# Mutating a nanobody against ribonuclease VapC

Target, ribonuclease VapC from Alphaproteobacteria: MPIVIDCSVAANWCLPDEDEEVAGHALALVSVDGMLVPPLFWYELRNVLIVGERRQRIEAADVAAALRLVAALPTRVEPAHDETLLLGLARSYLLSVYDAAYLELAKRTRSPLATLDRTLRRAAAAEAVEVVT

Starting nanobody: QVQLVESGGGLVQVGGSLRLSCVVSGSIFGLFLVGWYRQAPGKRREMVADIRGFKKPNYAGSVKGRFTISRDNAKKTSYLQMNNVKPEDTGVYYCRLEVAGSYWGQGTQVTVSS

Modelled complex:
């Protein structure tokens, strides 16, 4: 069963000043089971890395390298979503639509979710979505 | 299948320098932990240095300031630069890759002579 990976986890893999145990565990699980992401994941990751470069947390050459390394992981991109579920989750838990997209995907596919965002973790638990610890 | 091949070992004089290489094949490399361990005769295998993805490297206290670990993701290669070597640095040096489990190379001998 692939793991739904949100941008906070993938960014942790790529940024030299972030070292969260949950993200390391998620990376090990992804190497075996693969990751499942909505299409917006790739834009969010690029945005986080560009912001990190502007803040001098990562060099431009390392941004390109990080994107290639994440793209080499076993990945499924799921382009579809359930609109009613997506908006319902966003409203119920006061999530951005971007955060709700990961939770909607994990819930609809019955997949585990990995995230470093405490609000998203609590929403996932309330929805009986397995959270990577 | 994952394979790790160390090279660059040999005889080096006290105070000298040596560069070890570890080429990884059959696995994704650049986000995962790669490290160097060593084992002297009659002693336990000990960590020397490791590096995970883009994180800061870690070093054993006995080598900090003298050894440098690095990686070249395009070549799937880890390097251990050994400077100012001491007799206690003598041993077999092993490369390690951790991807859900540990993979080890066969080792390369480093012998520091006076």
């Amino acid at each position: 069963m692939p793991i739904v990976i949100d941008c906070s986890v993938a960014a942790n893999w790529c940024l030299p000043d972030e070292d969260e145990e949950v993200a390391g565990h998620a990376l090990a699980l992804v190497s075996v089971d693969g990751m499942l992401v909505p299409p917006l994941f790739w834009y969010e990751l690029r945005n986080v890395l560009i912001v990190g470069e502007r803040r001098q947390r990562i060099e431009a050459a390392d941004v390109a390298a990080a994107l290639r390394l994440v793209a080499a992981l076993p990945t499924r991109v799921e382009p579809a979503h359930d609109e009613t579920l997506l908006l319902g989750l966003a409203r119920s838990y006061l999530l951005s639509v971007y955060d709700a997209a990961y939770l909607e995907l994990a819930k609809r596919t019955r997949s585990p979710l990995a995230t470093l965002d405490r609000t998203l973790r609590r929403a996932a638990a309330a929805e009986a979505v397995e959270v990577v610890t | 299948q994952v394979q790790l091949v160390e090279s660059g070992g040999g005889l080096v004089q006290v105070g000298g320098s040596l560069r070890l290489s570890c080429v990884v094949s059959g696995s994704i490399f650049g986000l995962f932990l790669v490290g160097w361990y060593r084992q002297a005769p009659g002693k336990r295998r000990e960590m020397v240095a490791d590096i995970r993805g883009f994180k800061k490297p870690n070093y054993a206290g006995s080598v900090k300031g003298r050894f440098t670990i690095s990686r070249d993701n395009a070549k799937k290669t880890s390097y251990l630069q050994m400077n100012n070597v001491k007799p206690e640095d003598t041993g077999v040096y092993y490369c390690r890759l951790e991807v859900a489990g540990s993979y080890w190379g066969q080792g390369t001998q480093v012998t520091v002579s006076s």

The site is a largely hydrophobic helical surface beside a polar loop. From CDR1, the binder's Leu31 rests against target Trp13, Leu27, Leu69, Val70 and Leu73, and its Phe32 against target Leu27, Ser31 and Leu73. From CDR2, Phe54 meets target Cys14, Asp62, Ala65, Ala66 and Leu69, while Lys55 hydrogen-bonds to the target backbone at Asn12, Leu15 and Glu18.

All structures and binding outcomes here come from computation, not measurement. Residues are numbered sequentially along each chain, without an antibody numbering scheme. Each variant mutates the template, the best binder so far, and is compared with it.

## F54K

Problem: How would you describe the impact of F54K on binding?

Solution: Strongly negative, the prediction says. The binder's Phe54 covers a mostly nonpolar patch around target Cys14, Ala65, Ala66 and Leu69, and with lysine no reliable pose emerges. A flexible, charged chain probably cannot replace the ring's broad face, even with target Asp62 nearby.

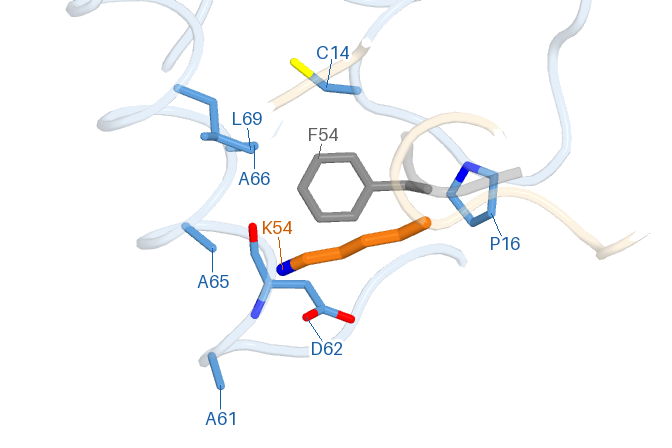
F54K overlaid on the template's pose, with the old side chain gray, the new one orange, and target residues including Cys14, Asp62 and Leu69 blue. Here and below, any dashes link polar atoms that lie close in one sampled model; some don't hold up in repeat predictions, and the text doesn't count them.

## F32A, F54Y and V99T

Problem: Is the F32A, F54Y, V99T variant expected to bind less well than the template?

Solution: Yes, weaker binding is predicted. Alanine removes the ring lying against target Leu27, Ser31 and Leu73, tyrosine adds a hydroxyl to the ring at 54, and threonine replaces a valine that grazes target Ser31. The pose becomes uncertain, and the three effects cannot be separated.

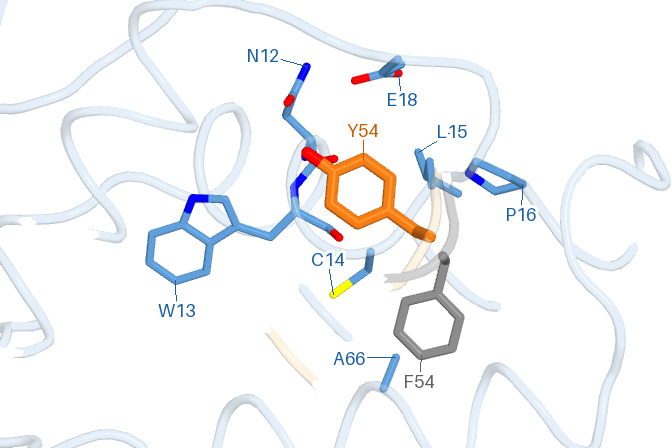
F54Y overlaid on the template's pose, with target Trp13, Cys14, Pro16 and Ala66.

## K56R

Problem: Would K56R disrupt binding to the target?

Solution: No, predicted binding looks undisturbed. The binder's Lys56 only brushes target Pro16, and arginine makes no lasting contact. Exchanging positive side chains at the fringe seems to matter little, and the template stays.

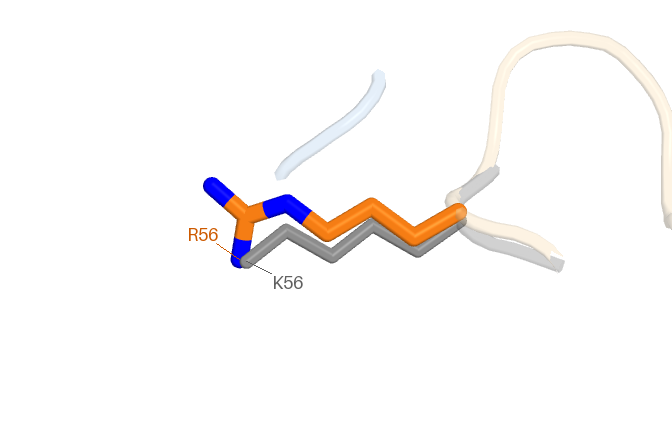
K56R, with no target residue close enough to be drawn.

## L31F and F54R

Problem: Could L31F with F54R boost binding?

Solution: No, the pair is predicted to reduce it sharply. Both binder positions sit in nonpolar surroundings, and the variant finds no dependable placement. Phenylalanine may crowd Leu31's space near target Trp13, while arginine may suit the Phe54 patch as poorly as lysine does.

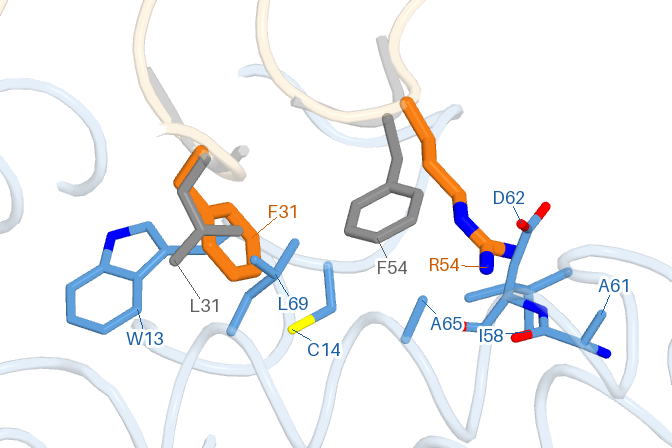
L31F and F54R overlaid on the template's pose, with target Trp13, Cys14, Asp62 and Leu69.

## G30S, F54L and A100V

Problem: Is the G30S, F54L, A100V variant predicted to bind worse?

Solution: Yes, it is expected to be far worse. The binder's Gly30 skims target Leu69, and its Ala100 skims target Ala28, Ser31 and Val32. Both grow, while position 54 stays hydrophobic but loses its ring. With no credible pose, crowding and lost aromatic packing are both possible causes.

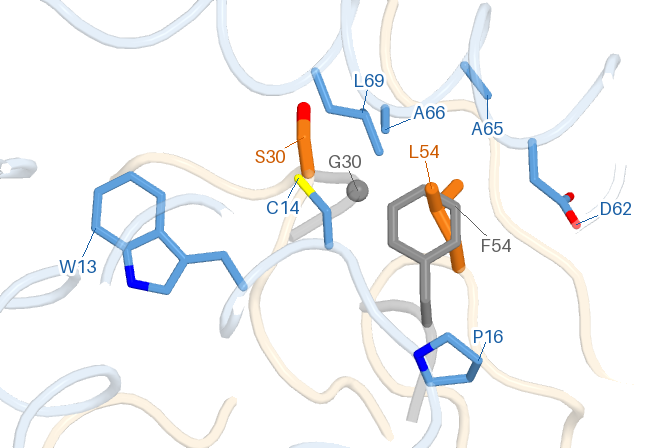
F54L and G30S, with target Cys14, Ala65, Ala66 and Leu69.

## L31V and F54I

Problem: What impact do L31V and F54I have on binding?

Solution: A strongly negative one, as modelled. The binder's two main hydrophobic contacts become smaller and branch next to the backbone, and the pose is no longer well defined. They may fall short of target residues such as Leu27 and Ala66, though neither mutation is tested alone.

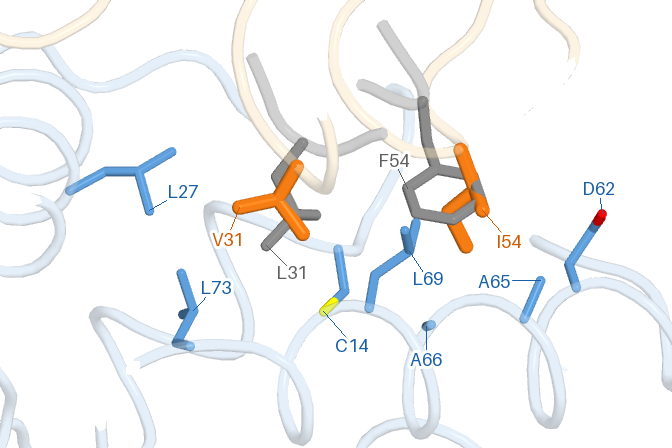
F54I and L31V, with target Cys14, Leu27, Ala66 and Leu69.

## I28Y, G30T and V99K

Problem: Is weaker binding expected from I28Y, G30T and V99K?

Solution: Yes, much weaker binding is predicted. The binder's original residues make only glancing contacts: Ile28 with target Ala72 and Leu73, Gly30 with target Leu69, and Val99 with target Ser31. These do not explain why no trustworthy pose remains. Added bulk, or lost glycine flexibility, might disturb the loops.

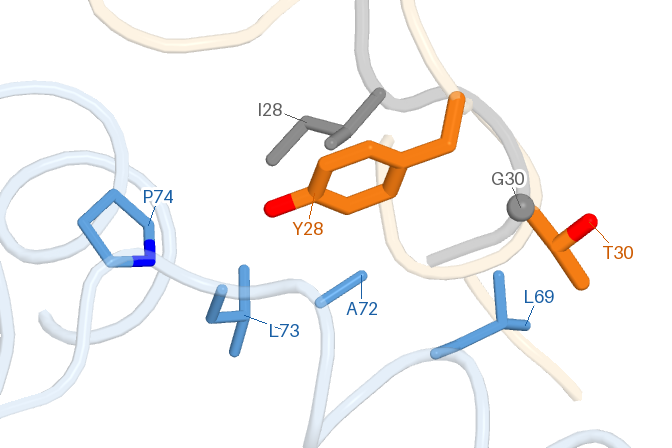
I28Y and G30T, with target Leu69, Ala72, Leu73 and Pro74.

## F32P

Problem: Would F32P disrupt binding?

Solution: No, it enhances predicted binding. Proline keeps target Leu27 and Ser31 but gives up Leu73, and the pose shifts. The binder's Phe29 gains a backbone-to-backbone hydrogen bond with target Ser31 and contacts with Ser31 and Pro74, while its Leu31 loses target Leu27, Leu69 and Val70. Proline restricts the backbone and may hold CDR1 in a helpful shape. This variant becomes the template.

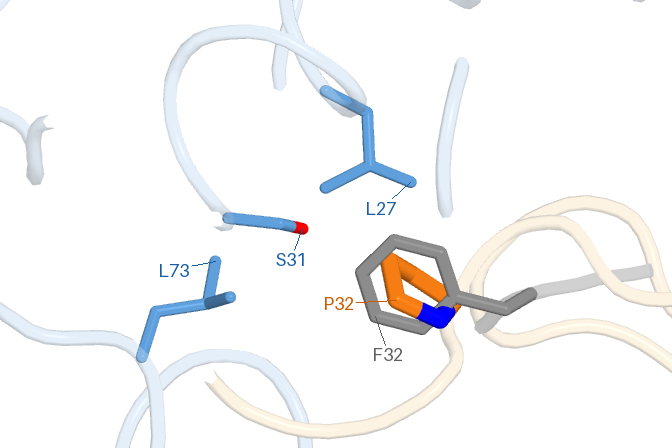
F32P, with target Leu27, Ser31 and Leu73.

## I28M and S102D

Problem: Could I28M with S102D boost binding?

Solution: Yes, a boost is predicted. The binder's Ile28 now grazes target Ser31, and the longer methionine also brushes target Val32. Position 102 has no stable contact before or after, and the binder's Phe29 stops packing against target Ser31. These small changes do not account for the gain. Both mutations join the template.

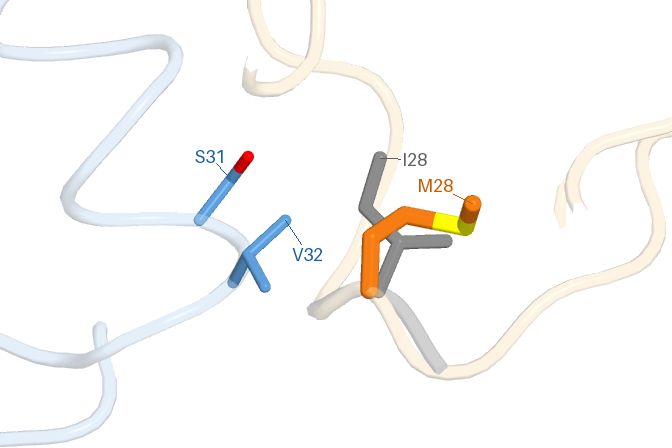
I28M, with target Ser31 and Val32.

## V34I

Problem: Is the V34I variant predicted to bind worse?

Solution: No, about equally in the prediction. Neither side chain makes sustained contact with the target, yet the pose moves. The binder's Met28 settles against target Leu27, Ser31 and Leu73, while its Phe29 loses the hydrogen bond to Ser31 and contacts with target Ala72 and Leu73. The trade appears even, and V34I is not kept.

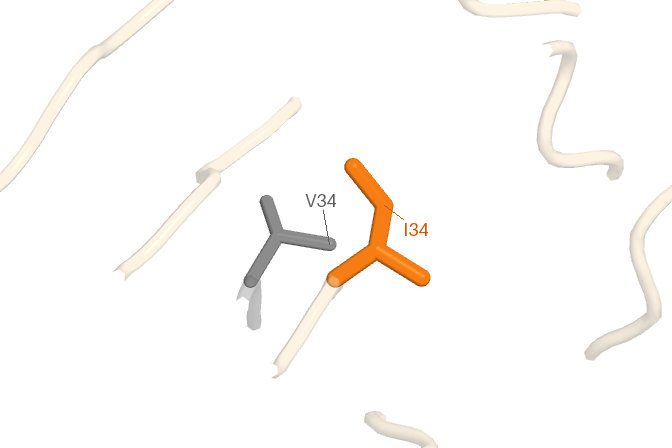
V34I, with no target residue near enough to be drawn.

## L33K, R52K and G101R

Problem: How would you describe the impact of L33K, R52K and G101R?

Solution: Positive, according to the prediction. The binder's Leu33 lies against target Gly24, Leu27 and Ala28, contacts that lysine gives up. Lys52 preserves Arg52's salt bridge to target Asp19, and position 101 still has no consistent contact. The pose shifts with the same exchange of Phe29 contacts for Met28 contacts seen in the neutral V34I, so contacts leave the gain unexplained. All three mutations enter the template.

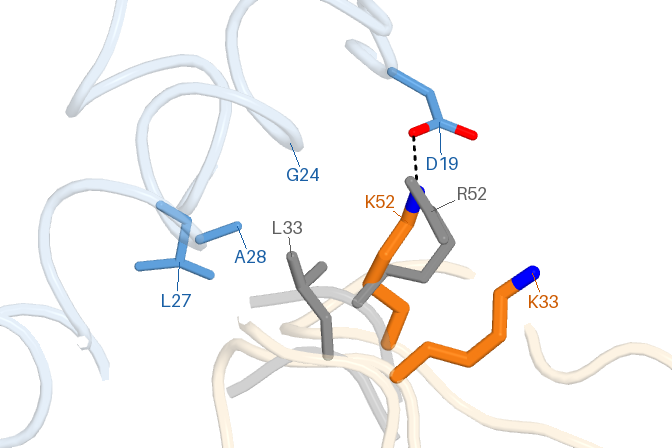
L33K and R52K, with target Asp19, Gly24, Leu27 and Ala28.

## M28H, G30L and A100W

Problem: Is the M28H, G30L, A100W variant expected to bind less well?

Solution: Yes, far weaker binding is predicted. Histidine puts a polar ring where the binder's Met28 lies against target Leu27, Ser31 and Leu73. Leucine and tryptophan add considerable bulk beside target Leu69 and Val32, respectively. Any of these could explain why the variant has no convincing pose.

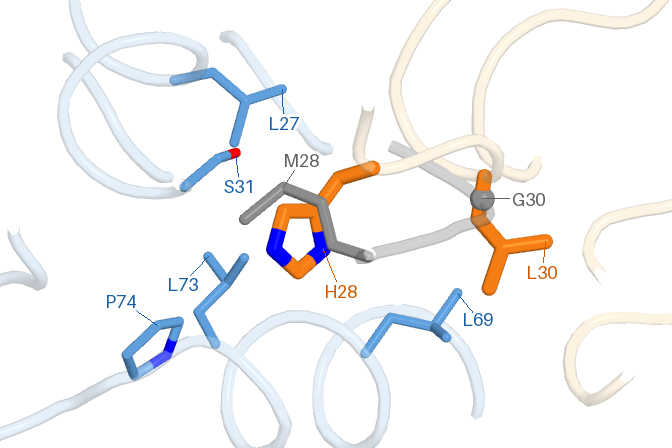
M28H and G30L, with target Leu27, Ser31, Leu69 and Leu73.

## P32E and F54M

Problem: Would P32E with F54M disrupt binding?

Solution: Yes, severe disruption is predicted. Met54 retains target Cys14 and Asp62 but loses Ala65, Ala66 and Leu69. Glu32 only grazes target Leu27, against which proline rests, and the binder's Met28 loses Leu27 too. A new hydrogen bond from the binder's Lys55 to the target's Trp13 backbone apparently cannot offset the lost nonpolar packing.

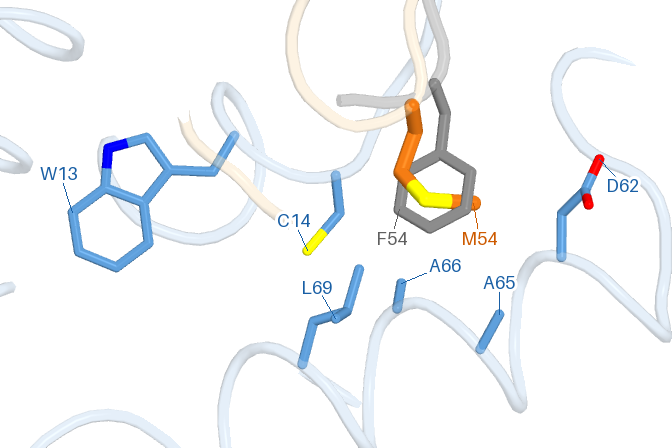
F54M, with target Cys14, Asp62, Ala65, Ala66 and Leu69.

## L31W and K52R

Problem: Could L31W with K52R boost binding?

Solution: No, computed binding falls steeply. The template's Leu31 sits among target Trp13, Leu27, Leu69 and Leu73, and its Lys52 pairs with target Asp19. The variant has no secure pose. Since arginine forms that salt bridge in earlier templates, the oversized tryptophan is the likelier cause.

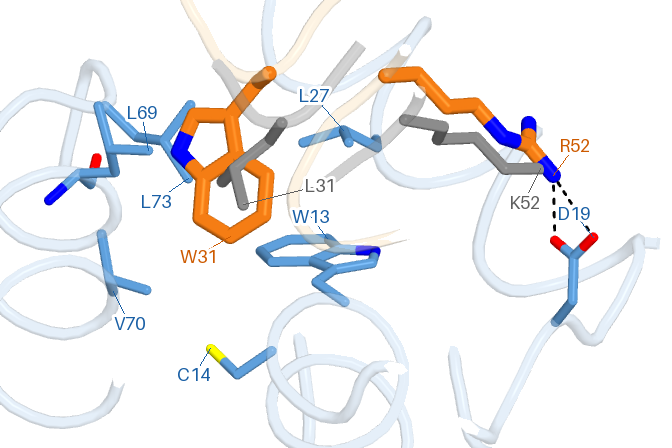
L31W and K52R, with target Trp13, Asp19, Leu27 and Leu69.

## L31N and V99S

Problem: Is the L31N, V99S variant predicted to bind worse?

Solution: Yes, much worse by prediction. In a shifted pose, Asn31 touches target Gly24 and Leu27 but leaves Trp13, Leu69 and Leu73. Ser99 loses valine's faint contacts with target Ala28 and Ser31, and the binder's Met28 loses its packing. The binder's Phe54 gains packing and a backbone hydrogen bond with target Trp13, and its Lys52 packs against Asp19, without rescuing the variant. A polar amide probably suits leucine's hydrophobic surroundings poorly.

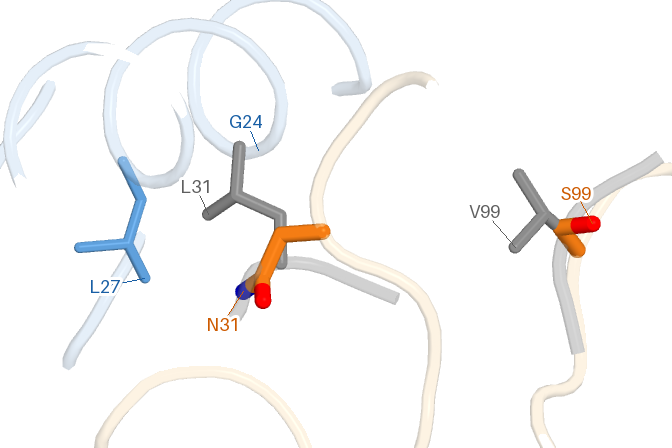
L31N and V99S, with the template overlaid on the new pose beside target Gly24 and Leu27.

## The final design

The best design carries I28M, F32P, L33K, R52K, G101R and S102D. It is predicted to bind far better than the starting nanobody, with moderate confidence in the modelled interface.

Final nanobody: QVQLVESGGGLVQVGGSLRLSCVVSGSMFGLPKVGWYRQAPGKRREMVADIKGFKKPNYAGSVKGRFTISRDNAKKTSYLQMNNVKPEDTGVYYCRLEVARDYWGQGTQVTVSS

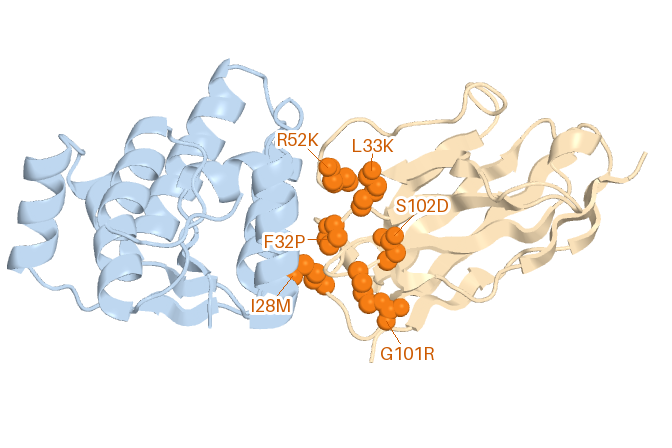
The final complex, with the target pale blue, the binder pale orange and the mutated side chains as orange spheres.

## What this target wants

The predictions favor two hydrophobic anchors on the binder: leucine at 31, against target Trp13, Leu27, Leu69 and Leu73, and phenylalanine at 54, across target Cys14, Asp62, Ala65, Ala66 and Leu69. Every variant altering either fares worse, though only F54K is tested alone.

Around them, the predictions favor proline at 32 and, less certainly, methionine at 28, both against target Leu27. On the polar side, the binder keeps a positive residue at 52 for target Asp19, and Lys55 for the backbone at target Asn12, Leu15 and Glu18. Its framework Asn73 also touches target Leu69. Lys33, Arg101 and Asp102 belong to improved variants but have no established individual roles.

The predictions argue against charged or polar anchors, and against making either anchor larger or smaller. Replacing the binder's Gly30, Val99 or Ala100 also calls for caution, although those mutations only appear in combinations.